Target, a pyridoxamine 5'-phosphate oxidase family protein from Crenobacter sp. SG2303 (possibly one domain of it): MTTQELYEFIDRHDHAVLASVTPLHTPEAALVGIAVTPELELVFDTSKNSRKYPNIRQNDQVALVIGWVNETTVQYEGEVWEPSAEMVGRYKDVYFAKFPNGRKRESWPDIAYLVVTPKWIRYSDFNHDPAQIVELRLGK
Starting binder, an antibody Fv with a heavy and a light variable domain: VH: EVQLVESGGGLVQPGGSLRLSCAASGFTISDYRMHWVRQAPGKGLEWVAVIKPKYGSTAYADSVKGRFTISADTSKNTAYLQMNSLRAEDTAVYYCARGMQGYNNVFEYWGQGTLVTVSS VL: DIQMTQSPSSLSASVGDRVTITCRASQDIGGFLAWYQQKPGKAPKLLIYSAIILQSGVPSRFSGSGSGTDFTLTISSLQPEDFATYYCQQLYGYPLTFGQGTKVEIK

Computed backbone of the complex, before any changes:
Amino acid sequence: MTTQELYEFIDRHDHAVLASVTPLHTPEAALVGIAVTPELELVFDTSKNSRKYPNIRQNDQVALVIGWVNETTVQYEGEVWEPSAEMVGRYKDVYFAKFPNGRKRESWPDIAYLVVTPKWIRYSDFNHDPAQIVELRLGK
Amino acid sequence: EVQLVESGGGLVQPGGSLRLSCAASGFTISDYRMHWVRQAPGKGLEWVAVIKPKYGSTAYADSVKGRFTISADTSKNTAYLQMNSLRAEDTAVYYCARGMQGYNNVFEYWGQGTLVTVSS
Amino acid sequence: DIQMTQSPSSLSASVGDRVTITCRASQDIGGFLAWYQQKPGKAPKLLIYSAIILQSGVPSRFSGSGSGTDFTLTISSLQPEDFATYYCQQLYGYPLTFGQGTKVEIK
Repeated sequence: MTTQELYEFIDRHDHAVLASVTPLHTPEAALVGIAVTPELELVFDTSKNSRKYPNIRQNDQVALVIGWVNETTVQYEGEVWEPSAEMVGRYKDVYFAKFPNGRKRESWPDIAYLVVTPKWIRYSDFNHDPAQIVELRLGK
Repeated sequence: EVQLVESGGGLVQPGGSLRLSCAASGFTISDYRMHWVRQAPGKGLEWVAVIKPKYGSTAYADSVKGRFTISADTSKNTAYLQMNSLRAEDTAVYYCARGMQGYNNVFEYWGQGTLVTVSS
Repeated sequence: DIQMTQSPSSLSASVGDRVTITCRASQDIGGFLAWYQQKPGKAPKLLIYSAIILQSGVPSRFSGSGSGTDFTLTISSLQPEDFATYYCQQLYGYPLTFGQGTKVEIK
């Protein structure tokens, strides 16, 4: 699986399960709508009132699961950050291209747009024997 | 061996400008959140700004928004605070502080501070 | 913005005393709280993060407790080097905010 094929797999999925941690290192998981850039960054929106928001502001290490049908899945580990006003426009364009109805939420007072930069991605396809596994390590 | 050394403080007139530097050693600033925290003479602590140098993302206290700019030069391992349109209430010792891995807003290491005095 | 209110603003105590300082947040901040110690002319020093976790190198006589809106720093047996000003800080959201401080003085 090439980087382009991994991008296409992730792009075909509207949702991921995002794991974050509390101040006491307890895990919390939530469903997020995701868009992906060609550089394999993820973009999602969330409410500033959600439990995940203070978790990721304190500890920017997150894990995601993307895809769970047809014996195929992506495990994704990365670093989350909130783009400044000068930077966010590009990422909003990526997000709204995938989720045009998401523009309704843009004016909500508690909305935030977050980007995940990947550190490690594993694609698994269990339709093969042995399973097809492809890993990418993309930084620290 | 982690060290943070602030410089650039001094006496300045209201409306003037100063640029503070925070030279870091013993770690790479792009791996951390870097903060400025100030303390007016005889008063408590006030958070001013944060940068994540790796991504260039920033946040500011309302009292300084539009007047102060936090930045970083990763090649010099140094964070900066550009302070414009200074007011008497900006008089303080300015500390730079490093966030903790996994606890971005916990100030694990502090510099010794640099004094900024805004007076006519 | 999240307001942090410390109590008392100052106290006098003797070596060996048990000292308790409280901090109240204007909203539920879970366990997103840190405590700092500051001596005159010096930078603050981290004591406790995540409300209850003792920073490496901090003596075990210091402890933190609380969750939600009400938090406590306890010094079980005050030592001469503990006379200082103590600050709580919320870690929940920007702007990050501190309590006004509690000065612990020798009696």

Residues are numbered sequentially along each chain. Which target residues does the antibody face? The site combines strand residues (Thr22, His25, Glu28, Glu79, Val80, Trp81, Thr117), a helical stretch (Arg51 and Tyr53 to Gln58, with Met87 nearby) and loop residues (Pro23, Leu24, Lys48, Asn49, Asn59, Asp60, Glu82). Its chemistry is mixed: acids at Glu28, Asp60 and Glu79, bases at Arg51 and Arg57, and greasy patches at Pro23, Leu24 and Pro54. In the starting model, heavy CDR2 faces Glu79 and Trp81, heavy CDR3 lies along Pro23 and Gln58, and the light chain covers Leu24, Pro54 and Arg57.

Both the structures and the effects described here are computed, from predicted models judged at the binding interface, and none is measured.

### Light Gly30

What follows when light CDR1 swaps its smallest residue for a long, positive one, p.Gly30Arg?

The edit is favored by the calculation, and the candidate becomes the working design. Gly30 has no steady contact with the target. Arg30 forms a salt bridge with target Glu28, hydrogen-bonds to Asn55 and to the backbone of Arg51, and packs against Arg51. The opposite charge of Glu28 probably outweighs the nearby like charge of Arg51.

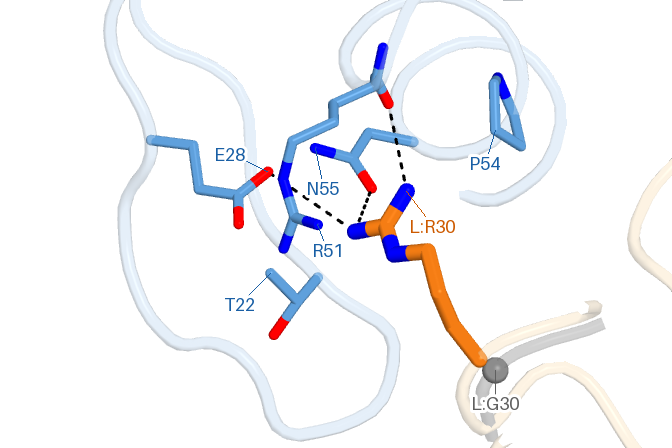
Light p.Gly30Arg, with the old side chain gray, the new one orange and target residues including Glu28, Arg51 and Asn55 blue. Only one of the repeated predictions is pictured each time, with dashes for its possible hydrogen bonds; a bond that most other predictions lack is treated as absent in the text.

### Heavy Tyr55 and Asn104

How does the working design take two larger aromatic side chains, heavy p.Tyr55Trp in CDR2 and heavy p.Asn104Tyr in CDR3?

Predicted affinity decreases sharply, and the working design stays. Tyr55 had hydrogen-bonded to target Glu79 and packed on Trp81 and Thr117, while Asn104 had bonded to the backbone of Arg57 and Gln58. Neither new side chain is placed reliably in the model, so the contacts cannot explain the drop or divide it between the edits.

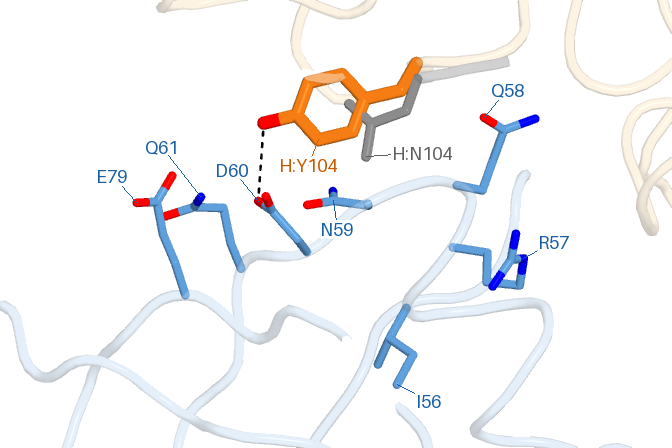
Heavy p.Asn104Tyr, drawn with target residues including Arg57, Gln58 and Asp60.

### Heavy Gly102

Can heavy CDR3 accept p.Gly102Pro, a single edit just before Tyr103?

The calculation strongly disfavors it, and the working design is kept. Gly102 only grazes target Gln58 and Asn59, whereas Pro102 packs on Asn59, and light Leu91 now packs on Gln58. In exchange, heavy Asn104 loses its hydrogen bond to the backbone of Arg57 and its packing on Gln58. Perhaps the added bulk at 102 disturbs this neighbor.

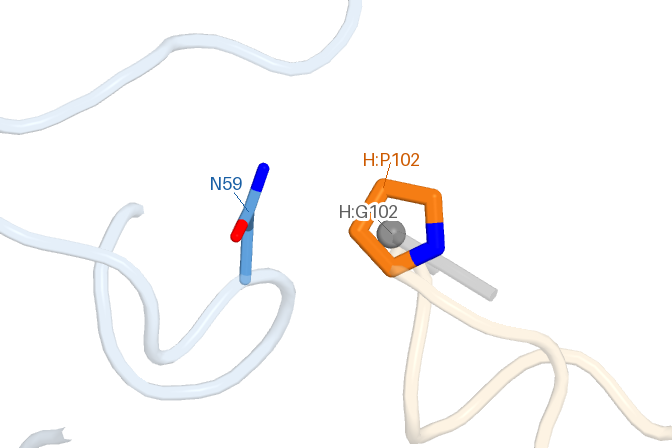
Heavy p.Gly102Pro beside target Asn59.

### Heavy Ser30 and light Ser50

Consider two serines made hydrophobic: heavy p.Ser30Val in CDR1 and light p.Ser50Trp in CDR2. Does the pair help?

No: predicted affinity falls by a large margin, and the candidate is set aside. Heavy Ser30 had no steady target contact. Light Ser50 had packed on target Pro23 and hydrogen-bonded to its backbone. Neither replacement has a dependable position in the model, so the cause stays open, though tryptophan is much larger than serine and may not fit.

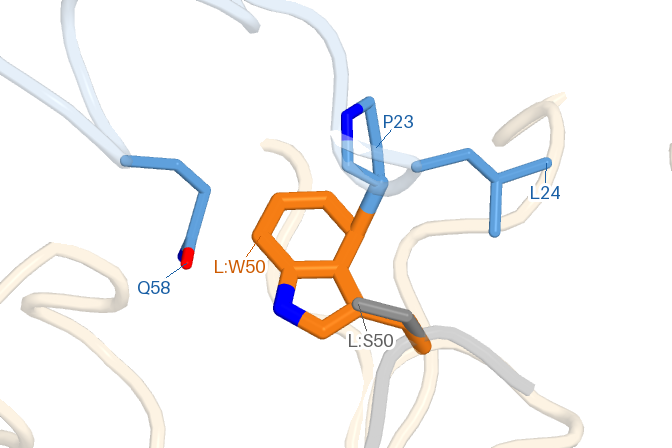
Light p.Ser50Trp near target Pro23, Leu24 and Gln58.

### Heavy Lys52 and light Leu96

Heavy p.Lys52Arg, in CDR2, keeps a positive charge; light p.Leu96Tyr, in CDR3, brings in an aromatic ring with a hydroxyl. What does the pair do?

It is favored by the calculation and carried forward. Lys52 had a salt bridge with target Asp60. Arg52 pairs with both Asp60 and Glu79, packs on Asp60 and hydrogen-bonds to the backbone of Val80. Tyr96 just grazes Arg57, where Leu96 had no steady contact. Heavy Tyr55 also shifts its packing from Thr117 to Glu79. A positive side chain suits two acids, but the gain belongs to the pair, since neither edit is tried alone.

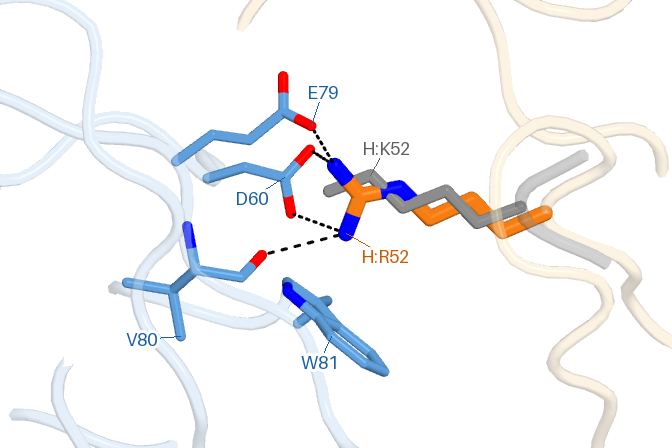
Heavy p.Lys52Arg, with target Asp60, Glu79, Val80 and Trp81.

### Heavy Arg33

What if heavy CDR1 gives up a positive charge through p.Arg33Tyr alone?

Predicted affinity decreases sharply, so the working design is unchanged. The salt bridge from Arg33 to target Asp60 becomes a hydrogen bond from Tyr33. Other contacts go too: Arg52 to the backbone of Val80, Tyr55 packing on Glu79, and Tyr103 to the backbone of Pro23. Losing a charge opposite Asp60 may contribute, along with these knock-on losses.

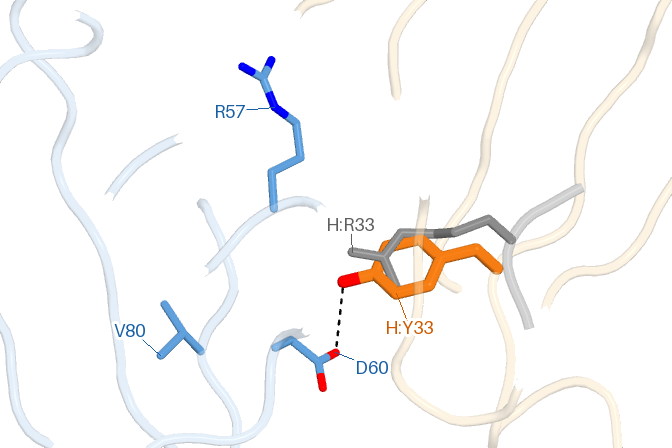
Heavy p.Arg33Tyr, with target Arg57, Asp60 and Val80.

### Lysines at heavy 55 and light 94

Two tyrosines become lysines: heavy p.Tyr55Lys in CDR2 and light p.Tyr94Lys in CDR3. Is the added charge welcome?

The candidate is disfavored, and the working design remains. Lys55 still packs on target Trp81 and hydrogen-bonds to Thr117, but the hydrogen bond and packing that Tyr55 gave Glu79 are gone. On the light chain, Tyr94 had packed on Arg57, which Lys94 hardly meets. Like charges at Lys94 and Arg57 probably do not help, though the two edits cannot be separated.

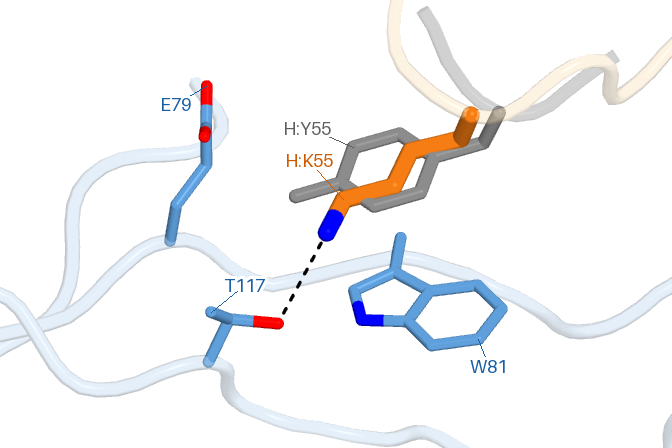
Heavy p.Tyr55Lys, with target Glu79, Trp81 and Thr117.

### Heavy Tyr55 and light Tyr94

Now the same two positions carry heavy p.Tyr55Thr and light p.Tyr94Glu. Where does the balance fall?

Predicted affinity is essentially unchanged, and the working design stays in place. Thr55 keeps packing on target Trp81 but loses the hydrogen bond to Glu79 and the packing there. Glu94 replaces Tyr94's packing on Arg57 with a salt bridge. The opposite charges at 94 may offset what is lost at 55.

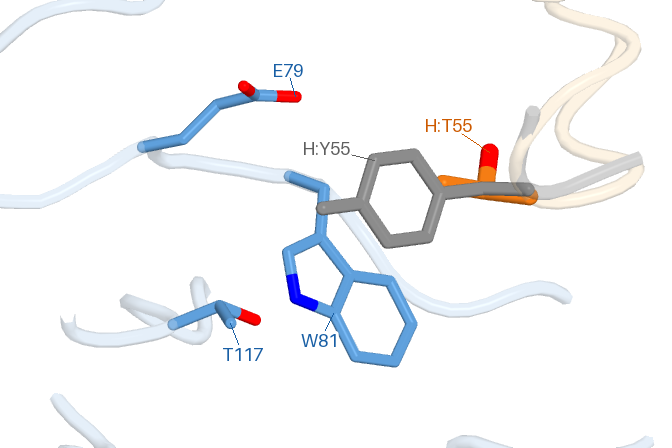
Heavy p.Tyr55Thr, with target Glu79, Trp81 and Thr117.

### Heavy Gly102 and Tyr103

With acids nearby, what do two neighboring arginines do in heavy CDR3, p.Gly102Arg and p.Tyr103Arg?

They are strongly disfavored by the calculation, and the candidate is dropped. Arg102 does form salt bridges with target Asp60 and Glu79 and packs on Gln61, though it also sits near the like-charged Lys119. Arg103, however, scarcely meets Gln58, where Tyr103 had packed on Pro23, His25 and Gln58 and hydrogen-bonded to His25 and the Pro23 backbone. Arg33 gives up its salt bridge with Asp60 for a hydrogen bond to the Arg57 backbone, Gln101 gains contacts with Asp60, and Asn104 loses its side-chain hydrogen bonds to the backbone of Arg57 and Gln58. New salt bridges apparently do not repay these losses.

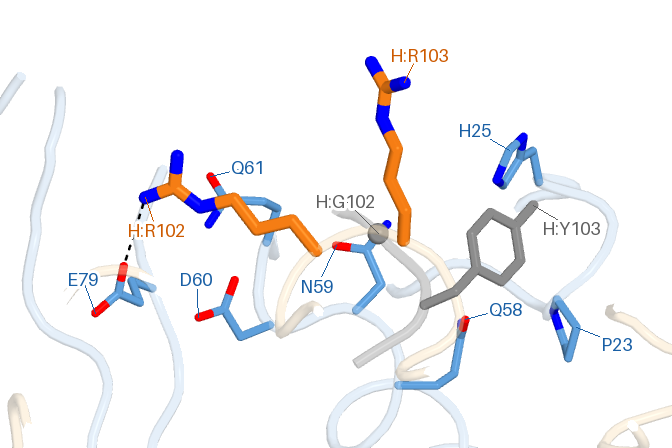
Heavy p.Gly102Arg and p.Tyr103Arg, with target residues including Pro23, His25, Asp60 and Glu79.

### Light Gly31 and Ser50

Does more hydrophobic surface suit the light chain, with p.Gly31Phe in CDR1 and p.Ser50Ile in CDR2?

Predicted affinity drops steeply, and the working design holds. Phe31 packs on target Leu24, and Ile50 on Pro23 and Leu24, yet Ser50's hydrogen bond to the Pro23 backbone is lost. Arg30 loses its hydrogen bonds to Asn55 and the Arg51 backbone, and heavy Tyr103 its packing on Gln58. Small gains appear in the heavy chain, at Ser57, Asn104 and Asn105. Isoleucine cannot replace serine's polar contact, which may be part of the cost.

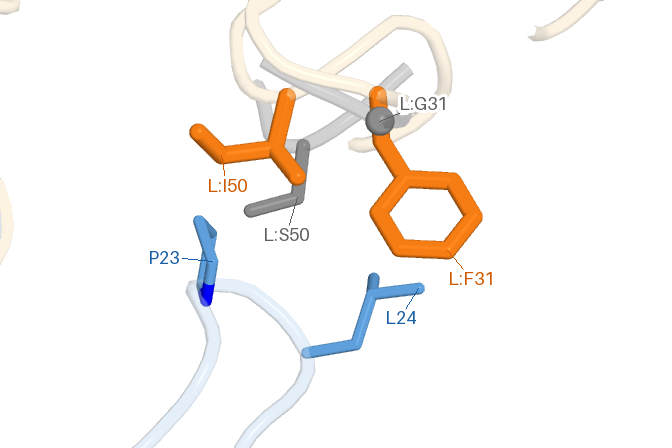
Light p.Gly31Phe and p.Ser50Ile, with target Pro23 and Leu24.

### Light Arg30

How much does the charge at light 30 matter if p.Arg30Asp reverses it?

Predicted affinity decreases, and Arg30 is retained. Asp30 has no steady target contact: the salt bridge with Glu28, the hydrogen bonds to Asn55 and the Arg51 backbone, and the packing on Arg51 all vanish. A negative side chain cannot pair with the acid Glu28, the likeliest reason for the loss.

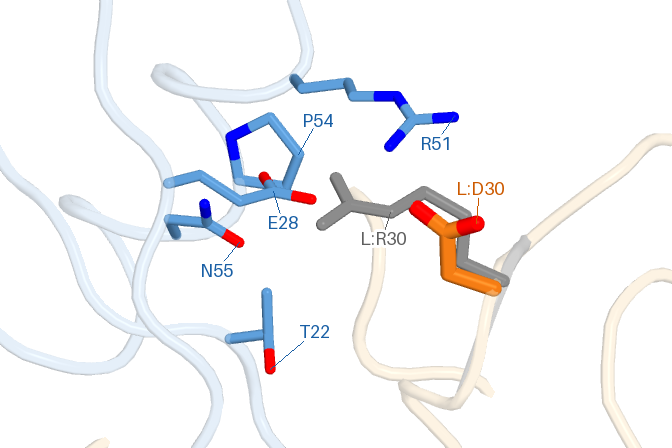
Light p.Arg30Asp, with target residues including Glu28, Arg51 and Asn55.

### Heavy Tyr103 and Asn104

What remains of heavy CDR3's grip after p.Tyr103Ser and p.Asn104His?

The pair is disfavored, and the working design continues. Ser103 shares a backbone-to-backbone hydrogen bond with target Gln58 but has none of Tyr103's packing on Pro23, His25 and Gln58, nor its side-chain hydrogen bonds. His104 keeps the backbone pairing and packing with Gln58, yet loses side-chain hydrogen bonds to Asp60 and to the backbone of Arg57 and Gln58. Serine is probably too small to cover what tyrosine covered; the share due to each edit is unknown.

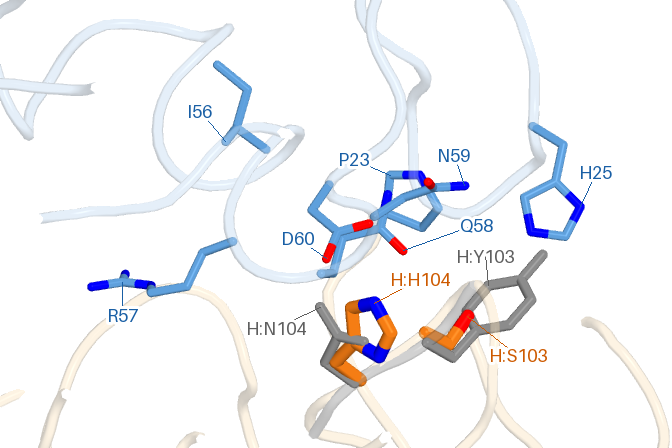
Heavy p.Tyr103Ser and p.Asn104His, with target residues including Pro23, His25, Arg57 and Gln58.

### Heavy Asn104 and light Arg30

Heavy p.Asn104Gln lengthens a side chain but keeps its amide, and light p.Arg30Asp is combined with it. What results?

Predicted affinity falls sharply, further than with p.Arg30Asp alone, and the working design survives. Gln104 retains only the backbone pairing with target Gln58, and Asp30 again has no steady contact. Arg33 trades its salt bridge with Asp60 for a hydrogen bond to the Arg57 backbone, which Asn105 also gains. The deeper drop suggests that the longer amide is a poor substitute for Asn104, at least beside Asp30.

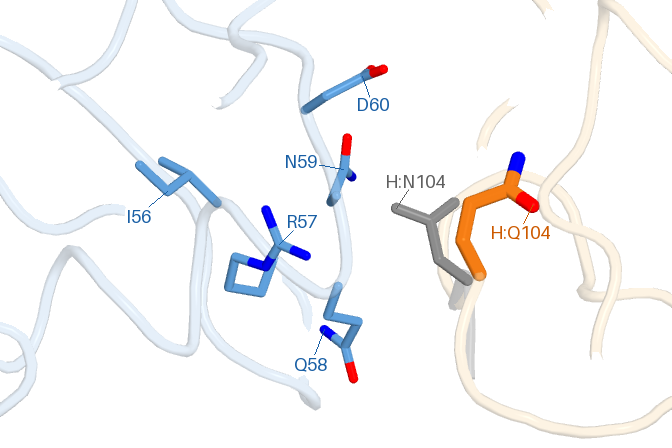
Heavy p.Asn104Gln, with target residues including Arg57, Gln58 and Asp60.

### Heavy Arg33 and light Pro95

Heavy p.Arg33Tyr returns, this time with light p.Pro95Ser in CDR3. Does the partner change the answer?

It does: the pair is favored by the calculation and becomes the working design. Tyr33 hydrogen-bonds to target Asp60 and now packs on it as well. Tyr55 packs on Thr117, and Asn105 hydrogen-bonds to and packs on Gln58, while Arg52 loses the Val80 backbone and Asn104 loses Asp60. Ser95, like Pro95, has no steady target contact. Since p.Arg33Tyr alone fares far worse, the benefit depends on the combination, and the contacts do not show how Ser95 brings it about.

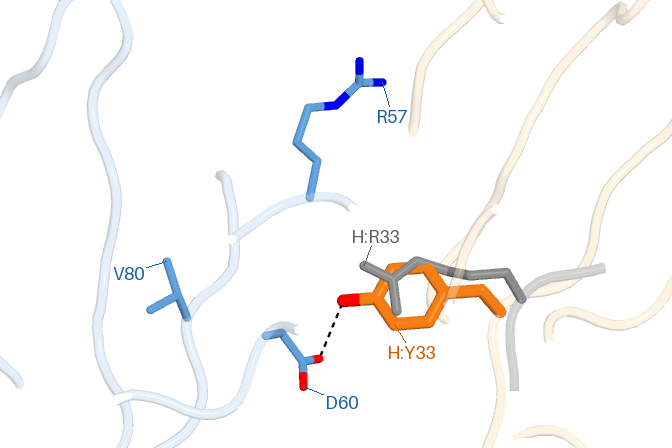
Heavy p.Arg33Tyr, with target Arg57, Asp60 and Val80.

### Light Phe32 and Tyr96

One hydroxyl arrives and another leaves: light p.Phe32Tyr in CDR1, p.Tyr96Leu in CDR3. Is it an even trade?

The calculation disfavors it, and the working design is kept. Tyr32 still packs on target Pro23, Pro54 and Gln58 and adds hydrogen bonds to Asn55 and its backbone. Leu96 loses both the hydrogen bond and the packing that Tyr96 gives Arg57. Heavy Tyr33 stops packing on Asp60, and Asn105 loses Gln58. Leucine's lack of a polar group may matter at Arg57, but the edits are not tested apart.

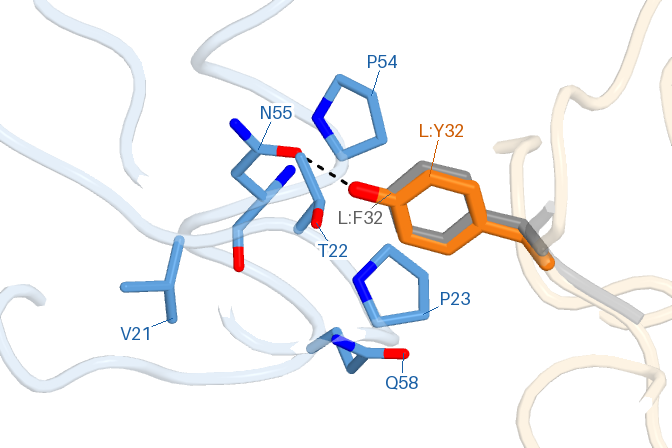
Light p.Phe32Tyr, with target residues including Pro23, Pro54, Asn55 and Gln58.

### Heavy Tyr55 and light Tyr96

Heavy p.Tyr55Phe removes only a hydroxyl, while light p.Tyr96Lys adds a positive charge. How do they fare together?

Predicted affinity decreases by a large margin, and the candidate is rejected. Phe55 still packs on target Trp81 and Thr117 but loses the hydrogen bond to Glu79. Lys96 sits near Arg57, with like charges in place of Tyr96's hydrogen bond and packing. Elsewhere, Tyr103 leaves Pro23 for Asn59 and Tyr33 stops packing on Asp60, while Ser57 and Gly102 gain contacts. Charge repulsion at Arg57 is a plausible contributor, not an isolated cause.

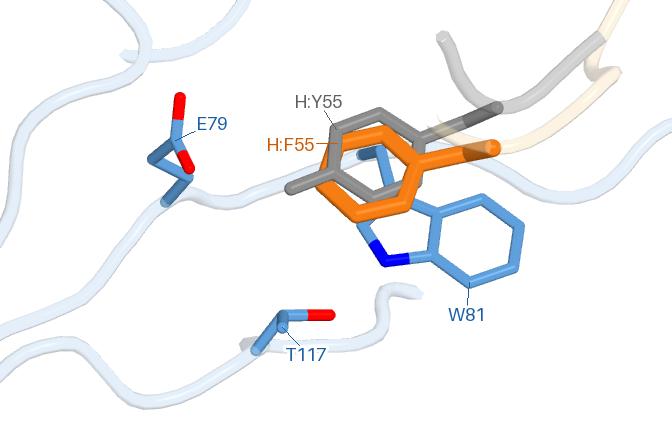
Heavy p.Tyr55Phe, with target Glu79, Trp81 and Thr117.

### The final design

Which candidate stands at the end? It is the one with heavy p.Arg33Tyr and light p.Pro95Ser, which also carries heavy p.Lys52Arg and light p.Gly30Arg and p.Leu96Tyr. Its predicted affinity is far above that of the starting design.

Final binder, heavy and light domains: VH: EVQLVESGGGLVQPGGSLRLSCAASGFTISDYYMHWVRQAPGKGLEWVAVIRPKYGSTAYADSVKGRFTISADTSKNTAYLQMNSLRAEDTAVYYCARGMQGYNNVFEYWGQGTLVTVSS VL: DIQMTQSPSSLSASVGDRVTITCRASQDIRGFLAWYQQKPGKAPKLLIYSAIILQSGVPSRFSGSGSGTDFTLTISSLQPEDFATYYCQQLYGYSYTFGQGTKVEIK

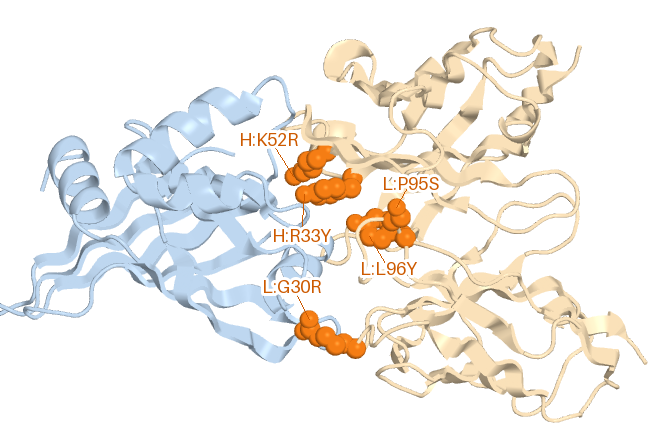
The whole final complex, with the target pale blue, the binder pale orange and the side chains that differ from the start as orange spheres.

### What this target wants from a binder

Which lessons hold across the candidates? The clearest is at light 30, where the predictions favor arginine over both glycine and aspartate: a long, positive side chain suits Glu28 and Asn55.

In heavy CDR3, they favor glycine at 102, tyrosine at 103 and asparagine at 104. Proline at 102 is costly by itself. The other replacements there were tried in company, but all lose, even when arginine adds salt bridges.

Around Arg57, tyrosine at light 96 looks best, and lysine at 94 or 96 is best avoided. Glutamate at 94 appears tolerable. At light 50, small, polar serine is preferred to bulky or greasy residues, again on evidence from pairs. At heavy 55, tyrosine remains a sound choice; threonine breaks even only alongside Glu94.

Two points need care. Tyrosine at heavy 33 is favored only with serine at light 95, and arginine at heavy 52 is never separated from Tyr96. Heavy Lys54, which pairs with Glu79, and light Ile52, Ile53 and Tyr92, which cover Leu24 and Pro54, belong to the final interface but are never varied.

Above all, the predictions favor matching charge and size to each spot while keeping neighboring contacts intact, rather than simply adding new ones.